Sequence changes in a nanobody designed against ribonuclease VapC

The target is ribonuclease VapC from a Chloroflexota bacterium: MQNTAGVIVDTSVWVDYLRGRNSGRATPLAELINQRQAILCGIVLAEILNGVRSPQERLHLNDLLNALPYRETSRHTWLRAGELAHSLRSQGFPTPLSDLILAALALEHRCALLTYDRHFHRIPRLPLYQPA

The starting nanobody, numbered sequentially along the chain like the target: QVQLQESGGGLVQAGGSLRLSCAASRSLLSGYLMNWYRQPPGMQRELVATIFPGGGTIYADSVKGRFTISRDRARNTVYLQMNSLKPEDTGVYYCNAFRLRRRGSRADHYWGQGTQVTVSS

Co-folded model of the target and the binder:
């Protein structure tokens, strides 16, 4: 868990935070944002923007999101996601590719992943961010 | 209905400081992203700073290290402390409150009327 280069935050965590849920509670995402350790990636960006109805609201939200640290998804990332997908399916745990690209990106950059979803525990060596 | 009222703008010499305030007409600040935008003369409005509901902050590169956004929940007020001001910071500064609703719903957003900041060289 220690010595990670940052924390990739999945879509559901971002959406809850942006909607103001748990605003009166300590949340790890606020601290990660302040430390510039909350990392955005393309699939999460696309999923957040897909949930917004109007072009003006999308532009507004994109302004906010463009100020966050960002990691690009490379061909190597996709190949690793494919390998994970095959491996997990062979074990009887088919997993959505969108989740596996997040896991692959986290492994590639030695980042932790912040998620509500417990199925990520099945992915070998994937650090899952644990709030203090 | 929410109303946002900016104050604290004015004329200042380069290198000086100003503090902008954005007062909200009701206790909405705990659930909203609160933003400062600015519109330089002849240009489009641009994001300057954001404070998230949970307290995280982000800044445009052009103001990072010089500007600080903060929120006082008891006073329903958001502040923008602007230090080391440059002529390029001149513009109308707008407060904005923004909150996403459930997926597919139109987001809540409100704008203030703006306050003029002029930085002379």
């Amino acid at each position: 868990m220690q010595n990670t280069a940052g924390v990739i935050v999945d879509t559901s965590v971002w959406v809850d935070y942006l909607r103001g849920r748990n605003s009166g509670r300590a949340t790890p995402l606020a601290e990660l944002i302040n430390q510039r350790q909350a990392i955005l990636c393309g699939i999460v960006l696309a999923e957040i923007l897909n949930g917004v109805r109007s072009p003006q609201e999308r532009l507004h939200l994109n302004d906010l999101l463009n100020a966050l640290p960002y990691r690009e998804t490379s061909r190597h990332t996709w190949l690793r996601a494919g390998e994970l997908a095959h491996s997990l399916r062979s074990q009887g745990f088919p997993t959505p590719l969108s989740d596996l690209i997040l896991a692959a990106l986290a492994l590639e950059h030695r980042c932790a992943l912040l998620t509500y979803d417990r199925h990520f525990h099945r992915i070998p060596r994937l650090p899952l961010y644990q709030p203090a | 209905q929410v109303q946002l009222q900016e104050s604290g703008g004015g004329l200042v010499q380069a290198g000086g400081s100003l503090r902008l305030s954005c007062a909200a007409s009701r206790s909405l600040l705990s659930g909203y992203l609160m933003n400062w935008y600015r519109q330089p003369p002849g240009m489009q409005r641009e994001l300057v700073a954001t404070i998230f509901p949970g307290g995280g902050t982000i800044y445009a590169d052009s103001v990072k290290g010089r500007f600080t956004i903060s929120r006082d929940r008891a006073r329903n007020t958001v502040y923008l402390q602007m230090n080391s001001l440059k002529p390029e910071d001149t513009g109308v500064y707008y407060c904005n409150a923004f909150r996403l609703r459930r997926r597919g719903s139109r987001a809540d957003h409100y704008w203030g009327q703006g306050t003029q900041v002029t930085v002379s060289s």

All structures and binding outcomes here are computer predictions, not measurements.

1. The substitution I58Y, in CDR2, weakened the modelled interaction. Isoleucine had packed against target L64 and A67, whereas tyrosine kept only A67, and the neighbouring binder T57 lost its hydrogen bonds to target N34. The larger ring may have fitted this hydrophobic patch poorly. The starting design remained the parent sequence.

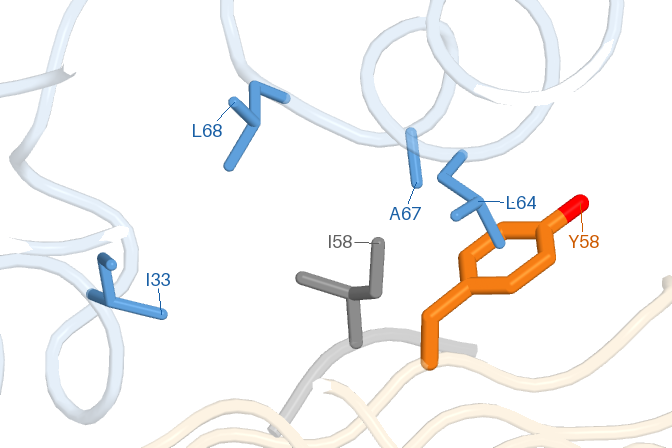
I58Y beside target I33, L64, A67 and L68, with the old side chain gray, the new one orange and target residues blue. These views use one predicted model apiece and draw its polar contacts as dashes; some don't hold up in repeat predictions, and the text doesn't count them.

2. R101S, in CDR3, had a positive predicted effect. Serine preserved the backbone hydrogen bond to target R19 and added bonds to target E57 through both backbone and hydroxyl. Removing a positive charge near target R19 and R53 may also have helped. This variant became the parent sequence.

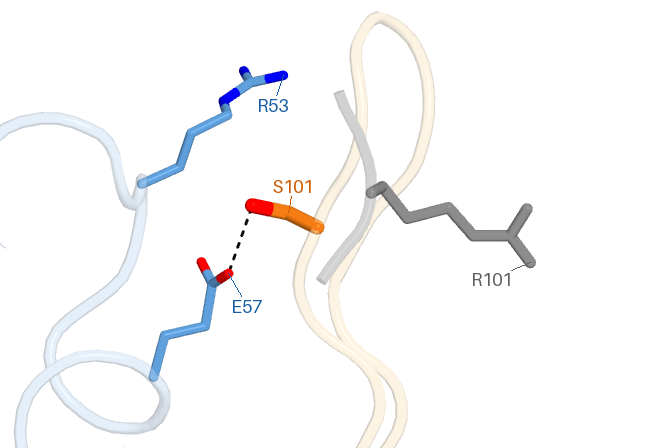
R101S with target R53 and E57.

3. With G31S, in CDR1, the modelled interaction became weaker, and the substitution was dropped. Glycine had made no consistent contact, and serine only grazed target R19. Binder L47, in the framework, lost its packing against target L64, but the local contacts offered no clear explanation.

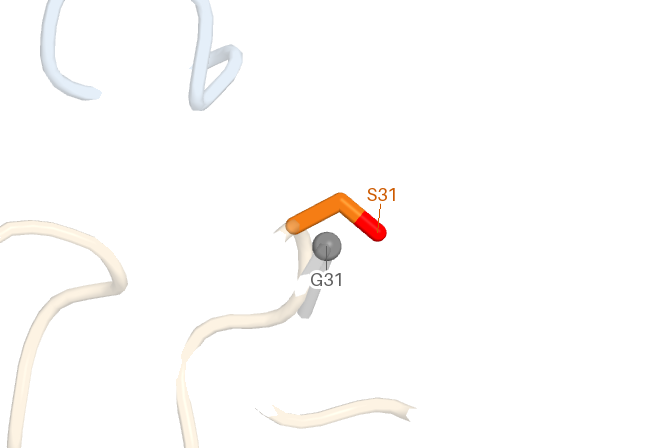
G31S, with no target residue near enough to be drawn.

4. Combining G56T in CDR2 with S101K and S105A in CDR3 had a strongly negative predicted effect. The model could not place this variant reliably. In the parent sequence, which was retained, the G56 backbone had hydrogen-bonded to target Y17, S101 had bonded to target R19 and E57, and S105 had made no lasting contact. Crowding at position 56 or the restored positive charge at 101 could have contributed, but the effects were inseparable.

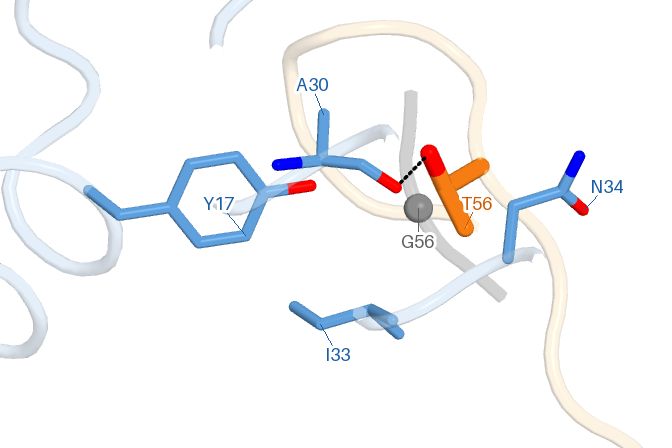
G56T among target Y17, A30, I33 and N34.

5. The modelled interaction grew stronger with T57M in CDR2, which was carried forward. Threonine had hydrogen-bonded to target N34 through both backbone and side chain, and methionine kept only the backbone bond. The hydroxyl was evidently dispensable, although no new contact accounted for the gain.

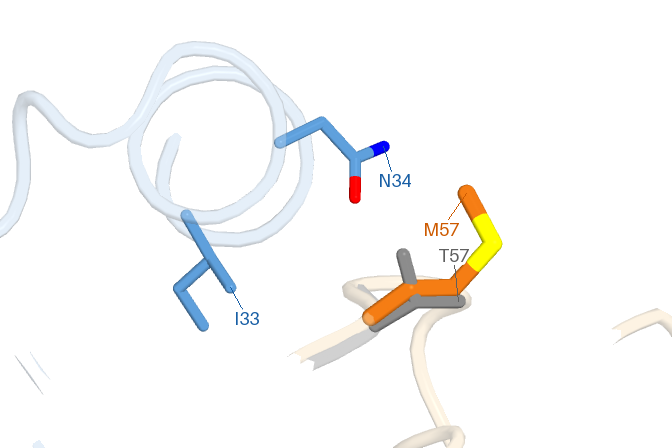
T57M next to target I33 and N34.

6. G56A, in CDR2, made the modelled interaction much weaker and was discarded. Alanine packed against target A30 and I33, but the backbone hydrogen bond to target Y17 disappeared, and binder I58 shifted from target L64 to I33 and L68. So large a penalty for one methyl group suggested that the loop needed glycine's small size or backbone freedom here.

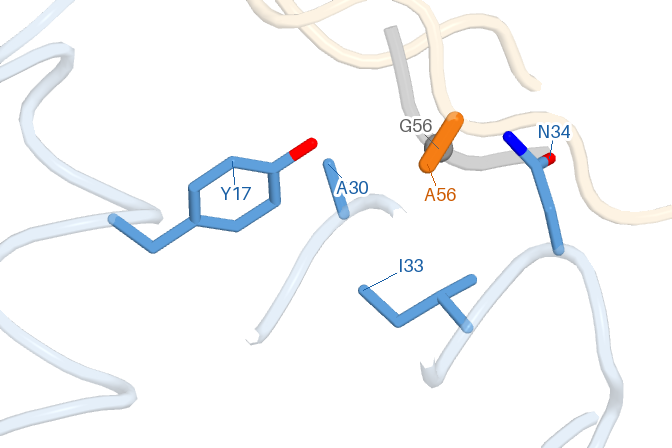
G56A with target Y17, A30, I33 and N34.

7. For P53L, also in CDR2, the predicted effect was negative, leaving the parent sequence in place. Both proline and leucine rested against target G20, so the contacts did not explain the difference. Leucine may simply have been too bulky so close to the target's backbone.

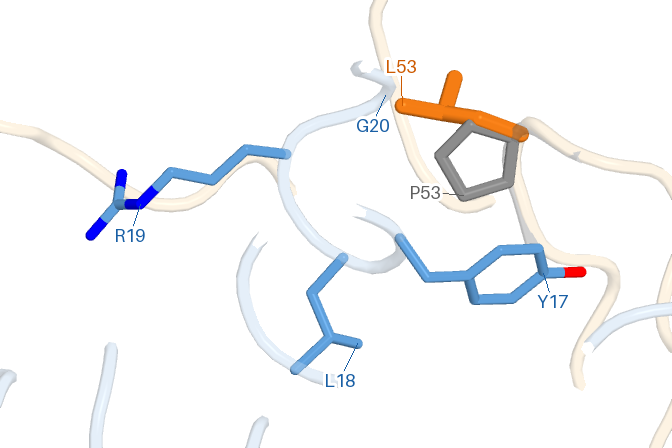
P53L facing target Y17, L18, R19 and G20.

8. Introducing L100S into CDR3 sharply weakened the modelled interaction. Leucine had packed among target L18, R19, E57 and L61, while serine offered only a hydrogen bond to E57. That bond probably could not repay the loss of buried nonpolar surface, and leucine was kept.

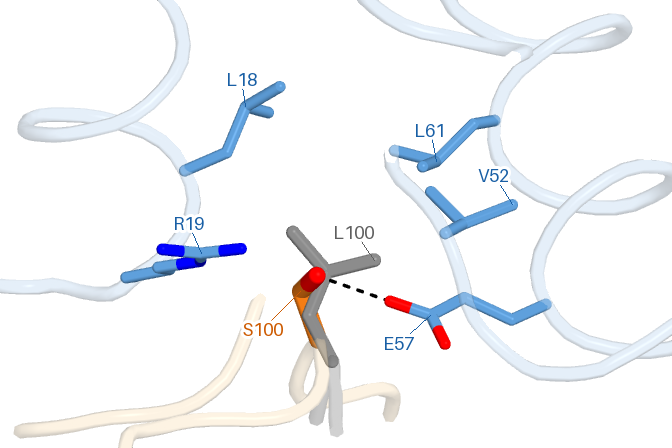
L100S amid target L18, R19, V52, E57 and L61.

9. The conservative CDR1 substitution L33V had a negative predicted effect and was not adopted. Valine touched target L64 just as leucine had, while binder I58 moved from target L64 to L68. The shorter, beta-branched side chain may have disturbed the surrounding packing, though the contacts changed little.

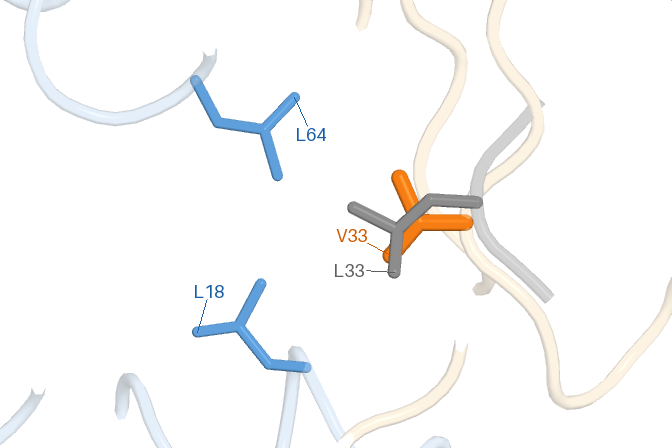
L33V near target L18 and L64.

10. A variant carrying G56F in CDR2 and both F98Y and H109K in CDR3 gave a far weaker modelled interaction. F56 traded glycine's bond to target Y17 for packing on I33, R36 and L68 and a backbone bond to N34. Y98 added a hydrogen bond to target E57 and packing on L64, and K109 left target Q56 and H60 to form a salt bridge with E57. However, the nanobody shifted, and its F52 lost contact with target L18. Given the G56A result, replacing glycine was a plausible but unproven cause. The parent sequence was unchanged.

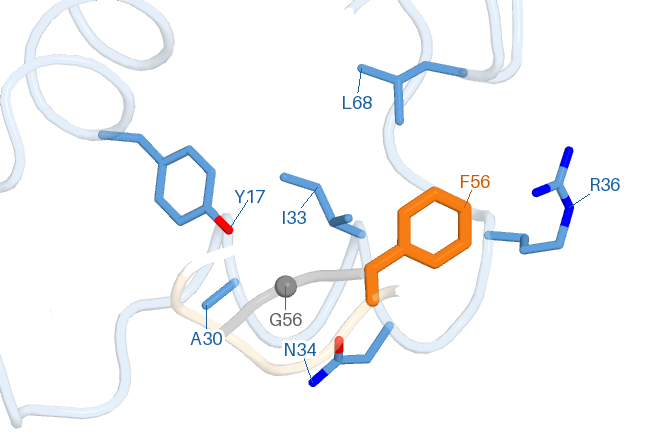
G56F with target Y17, A30, I33, N34, R36 and L68.

11. The predicted effect of F98N alone, in CDR3, was strongly negative, so phenylalanine stayed. Its ring had spanned target E57, H60 and L61, whereas asparagine reached only H60, and binder H109 also lost its packing on H60. A small polar side chain probably left this helical surface poorly covered.

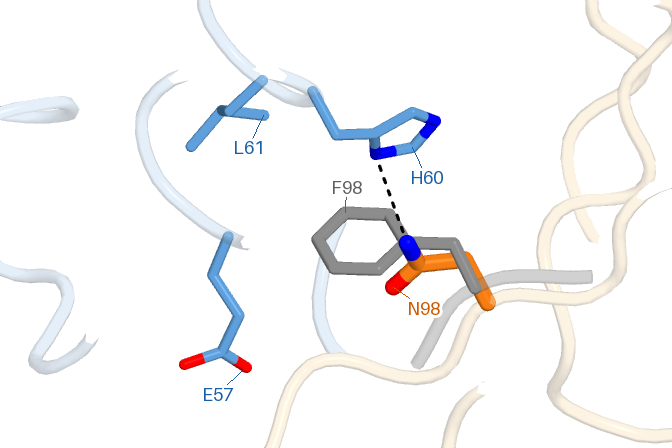
F98N against target E57, H60 and L61.

12. Together, G54D in CDR2 and S105P and R106G in CDR3 strengthened the modelled interaction. Where G54 had only skimmed target Y17 and A30, aspartate packed against both and hydrogen-bonded to Y17, while binder G56 gave up its own bond to that tyrosine. Neither S105 nor R106 had held a stable contact, but P105 packed on target R53 and G106 formed a backbone-to-backbone hydrogen bond with target G51. Proline and glycine may have shaped the loop to suit this surface. No single substitution could be credited, and all three entered the parent sequence.

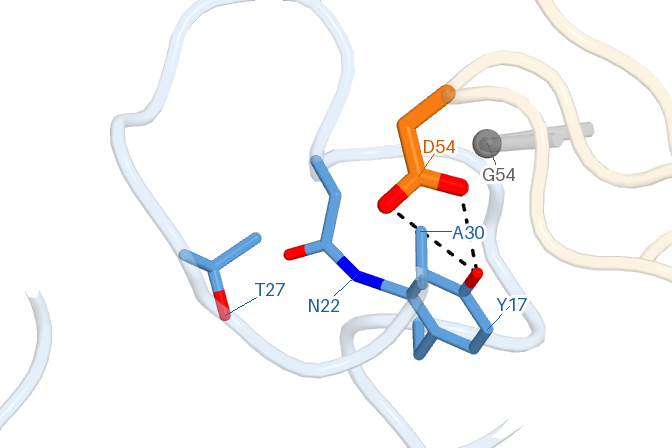
G54D with target Y17, N22, T27 and A30.

13. S30N and G31S in CDR1, combined with P53S in CDR2, left the modelled interaction essentially unchanged. All three original residues had lightly brushed target G20. Now N30 made a backbone hydrogen bond with target G24, S31 packed on G20, and S53 bonded to N22, while binder L33 lost contact with target L18. The added polar bonds may merely have replaced bonds to water. The variant was not carried forward.

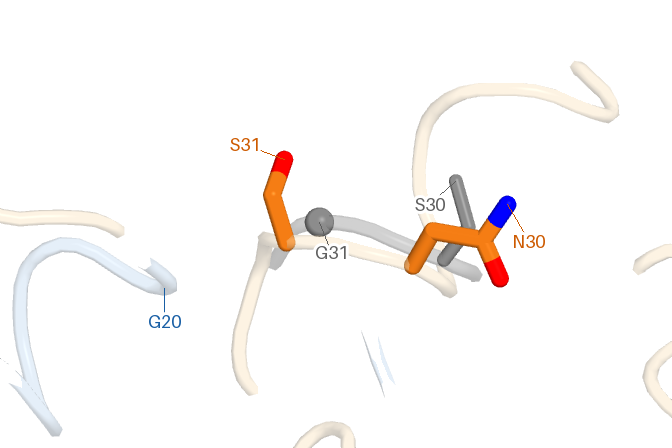
S30N and G31S beside target G20.

14. The set of L33P in CDR1, F52I in CDR2 and F98E in CDR3 had a large negative predicted effect and was set aside. No dependable binding arrangement emerged. In the parent sequence, L33 had packed on target L18 and L64, F52 on Y17, L18 and I33, and F98 on H60 and L61. Altering three hydrophobic contacts at once probably undermined the centre of the interface, though the individual contributions were unknown.

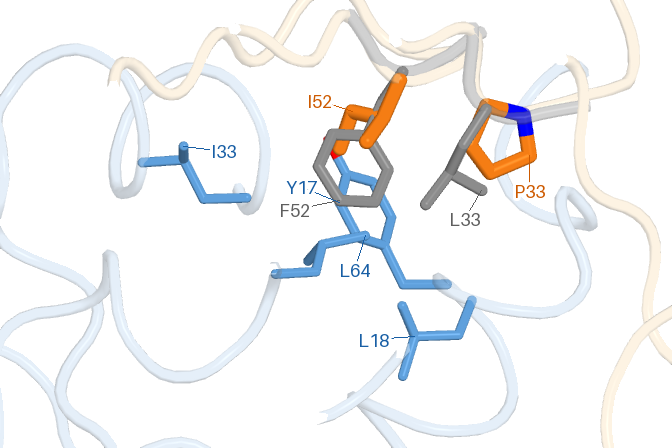
F52I and L33P, overlaid on the parent sequence's pose, with target Y17, L18, I33 and L64.

15. With S30Y in CDR1, T50D in CDR2 and G106Y in CDR3, the modelled interaction became considerably weaker. Y30 lost serine's faint contact with target G20, and D50 scarcely reached target L64, on which threonine had packed. Y106 exchanged the backbone bond to target G51 for packing and a hydrogen bond with R53. Either the charge beside hydrophobic L64 or the loss of glycine could have been costly. None of the three was retained.

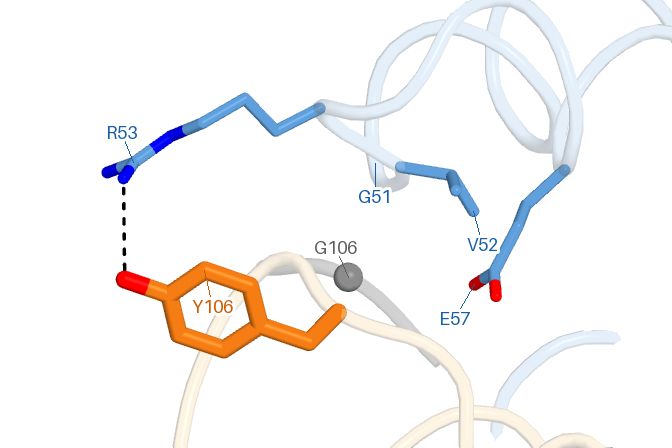
G106Y near target G51, V52, R53 and E57.

16. L100R, in CDR3, had a markedly negative predicted effect, and the model settled on no trustworthy placement. Leucine had nestled against target V15, L18 and R19, with a backbone-to-backbone hydrogen bond to L18. Arginine would bring a long, charged side chain into a largely nonpolar site beside another arginine. Like L100S, this pointed to a need for hydrophobic packing, and the parent sequence stood.

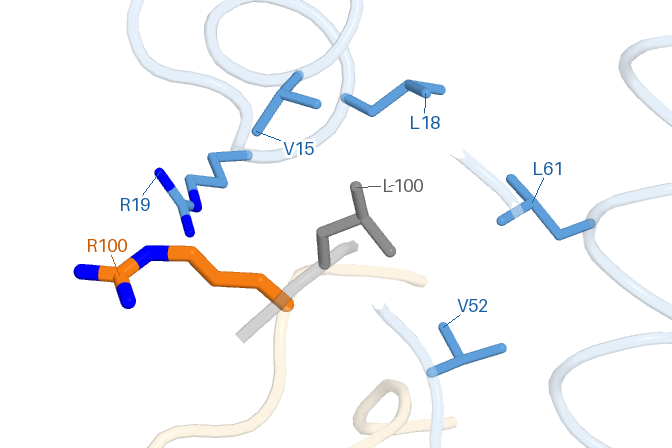
L100R, overlaid on the parent sequence's pose, with target V15, L18, R19, V52 and L61.

17. The predicted effect of S30N, G31S and L33A together, all in CDR1, was roughly neutral. Positions 30 and 31 still made only glancing contacts around target G20, and alanine lost leucine's packing on target L18 and L64. The contacts did not explain why this was tolerated when G31S and L33V had each been unfavorable in earlier backgrounds. The parent sequence was kept.

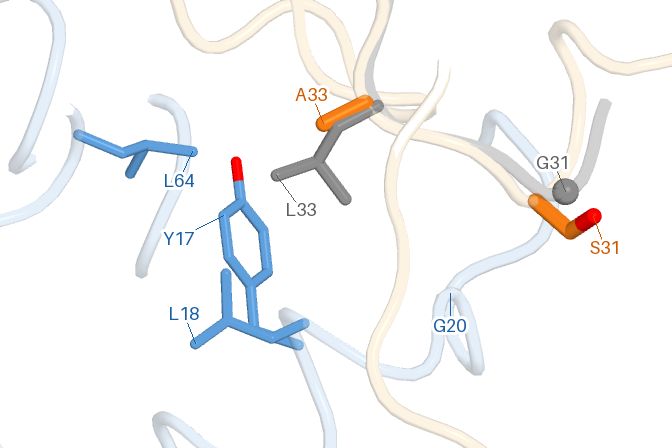
L33A and G31S with target Y17, L18, G20 and L64.

The best design was variant 12, which carried G54D, T57M, R101S, S105P and R106G. Its interface was modelled with confidence, and its predicted interaction was far stronger than that of the starting nanobody.

Its sequence was: QVQLQESGGGLVQAGGSLRLSCAASRSLLSGYLMNWYRQPPGMQRELVATIFPDGGMIYADSVKGRFTISRDRARNTVYLQMNSLKPEDTGVYYCNAFRLSRRGPGADHYWGQGTQVTVSS

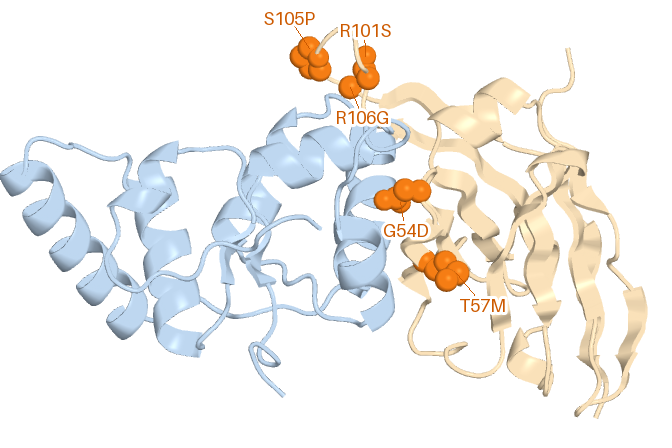
The whole final complex, with the target pale blue, the nanobody pale orange and side chains differing from the start as orange spheres.

For this target, the predictions favored hydrophobic coverage of the helical surface around its L18, H60, L61 and L64. The clearest preferences in the binder were leucine at 100, against target V15, L18 and R19, and phenylalanine at 98, against target H60 and L61. Binder position 58 preferred isoleucine to tyrosine. Binder F52, Y37, L47 and T50 also lined the interface, though none was tested alone, and the evidence on binder L33 was mixed.

Around that centre, the predictions favored glycine at binder position 56, serine over arginine at 101, and methionine over threonine at 57, where the backbone bonded to target N34. Binder D54, P105 and G106 were favored as a group, engaging target Y17, R53 and G51, respectively. Changes at binder positions 30 and 31 brought no predicted gain.

The modelled results argued against any side chain at binder position 56, polar or charged residues at 100, a small polar residue at 98, and added bulk at 53. Extra hydrogen bonds, and even a salt bridge, did not rescue variants that disturbed the central packing.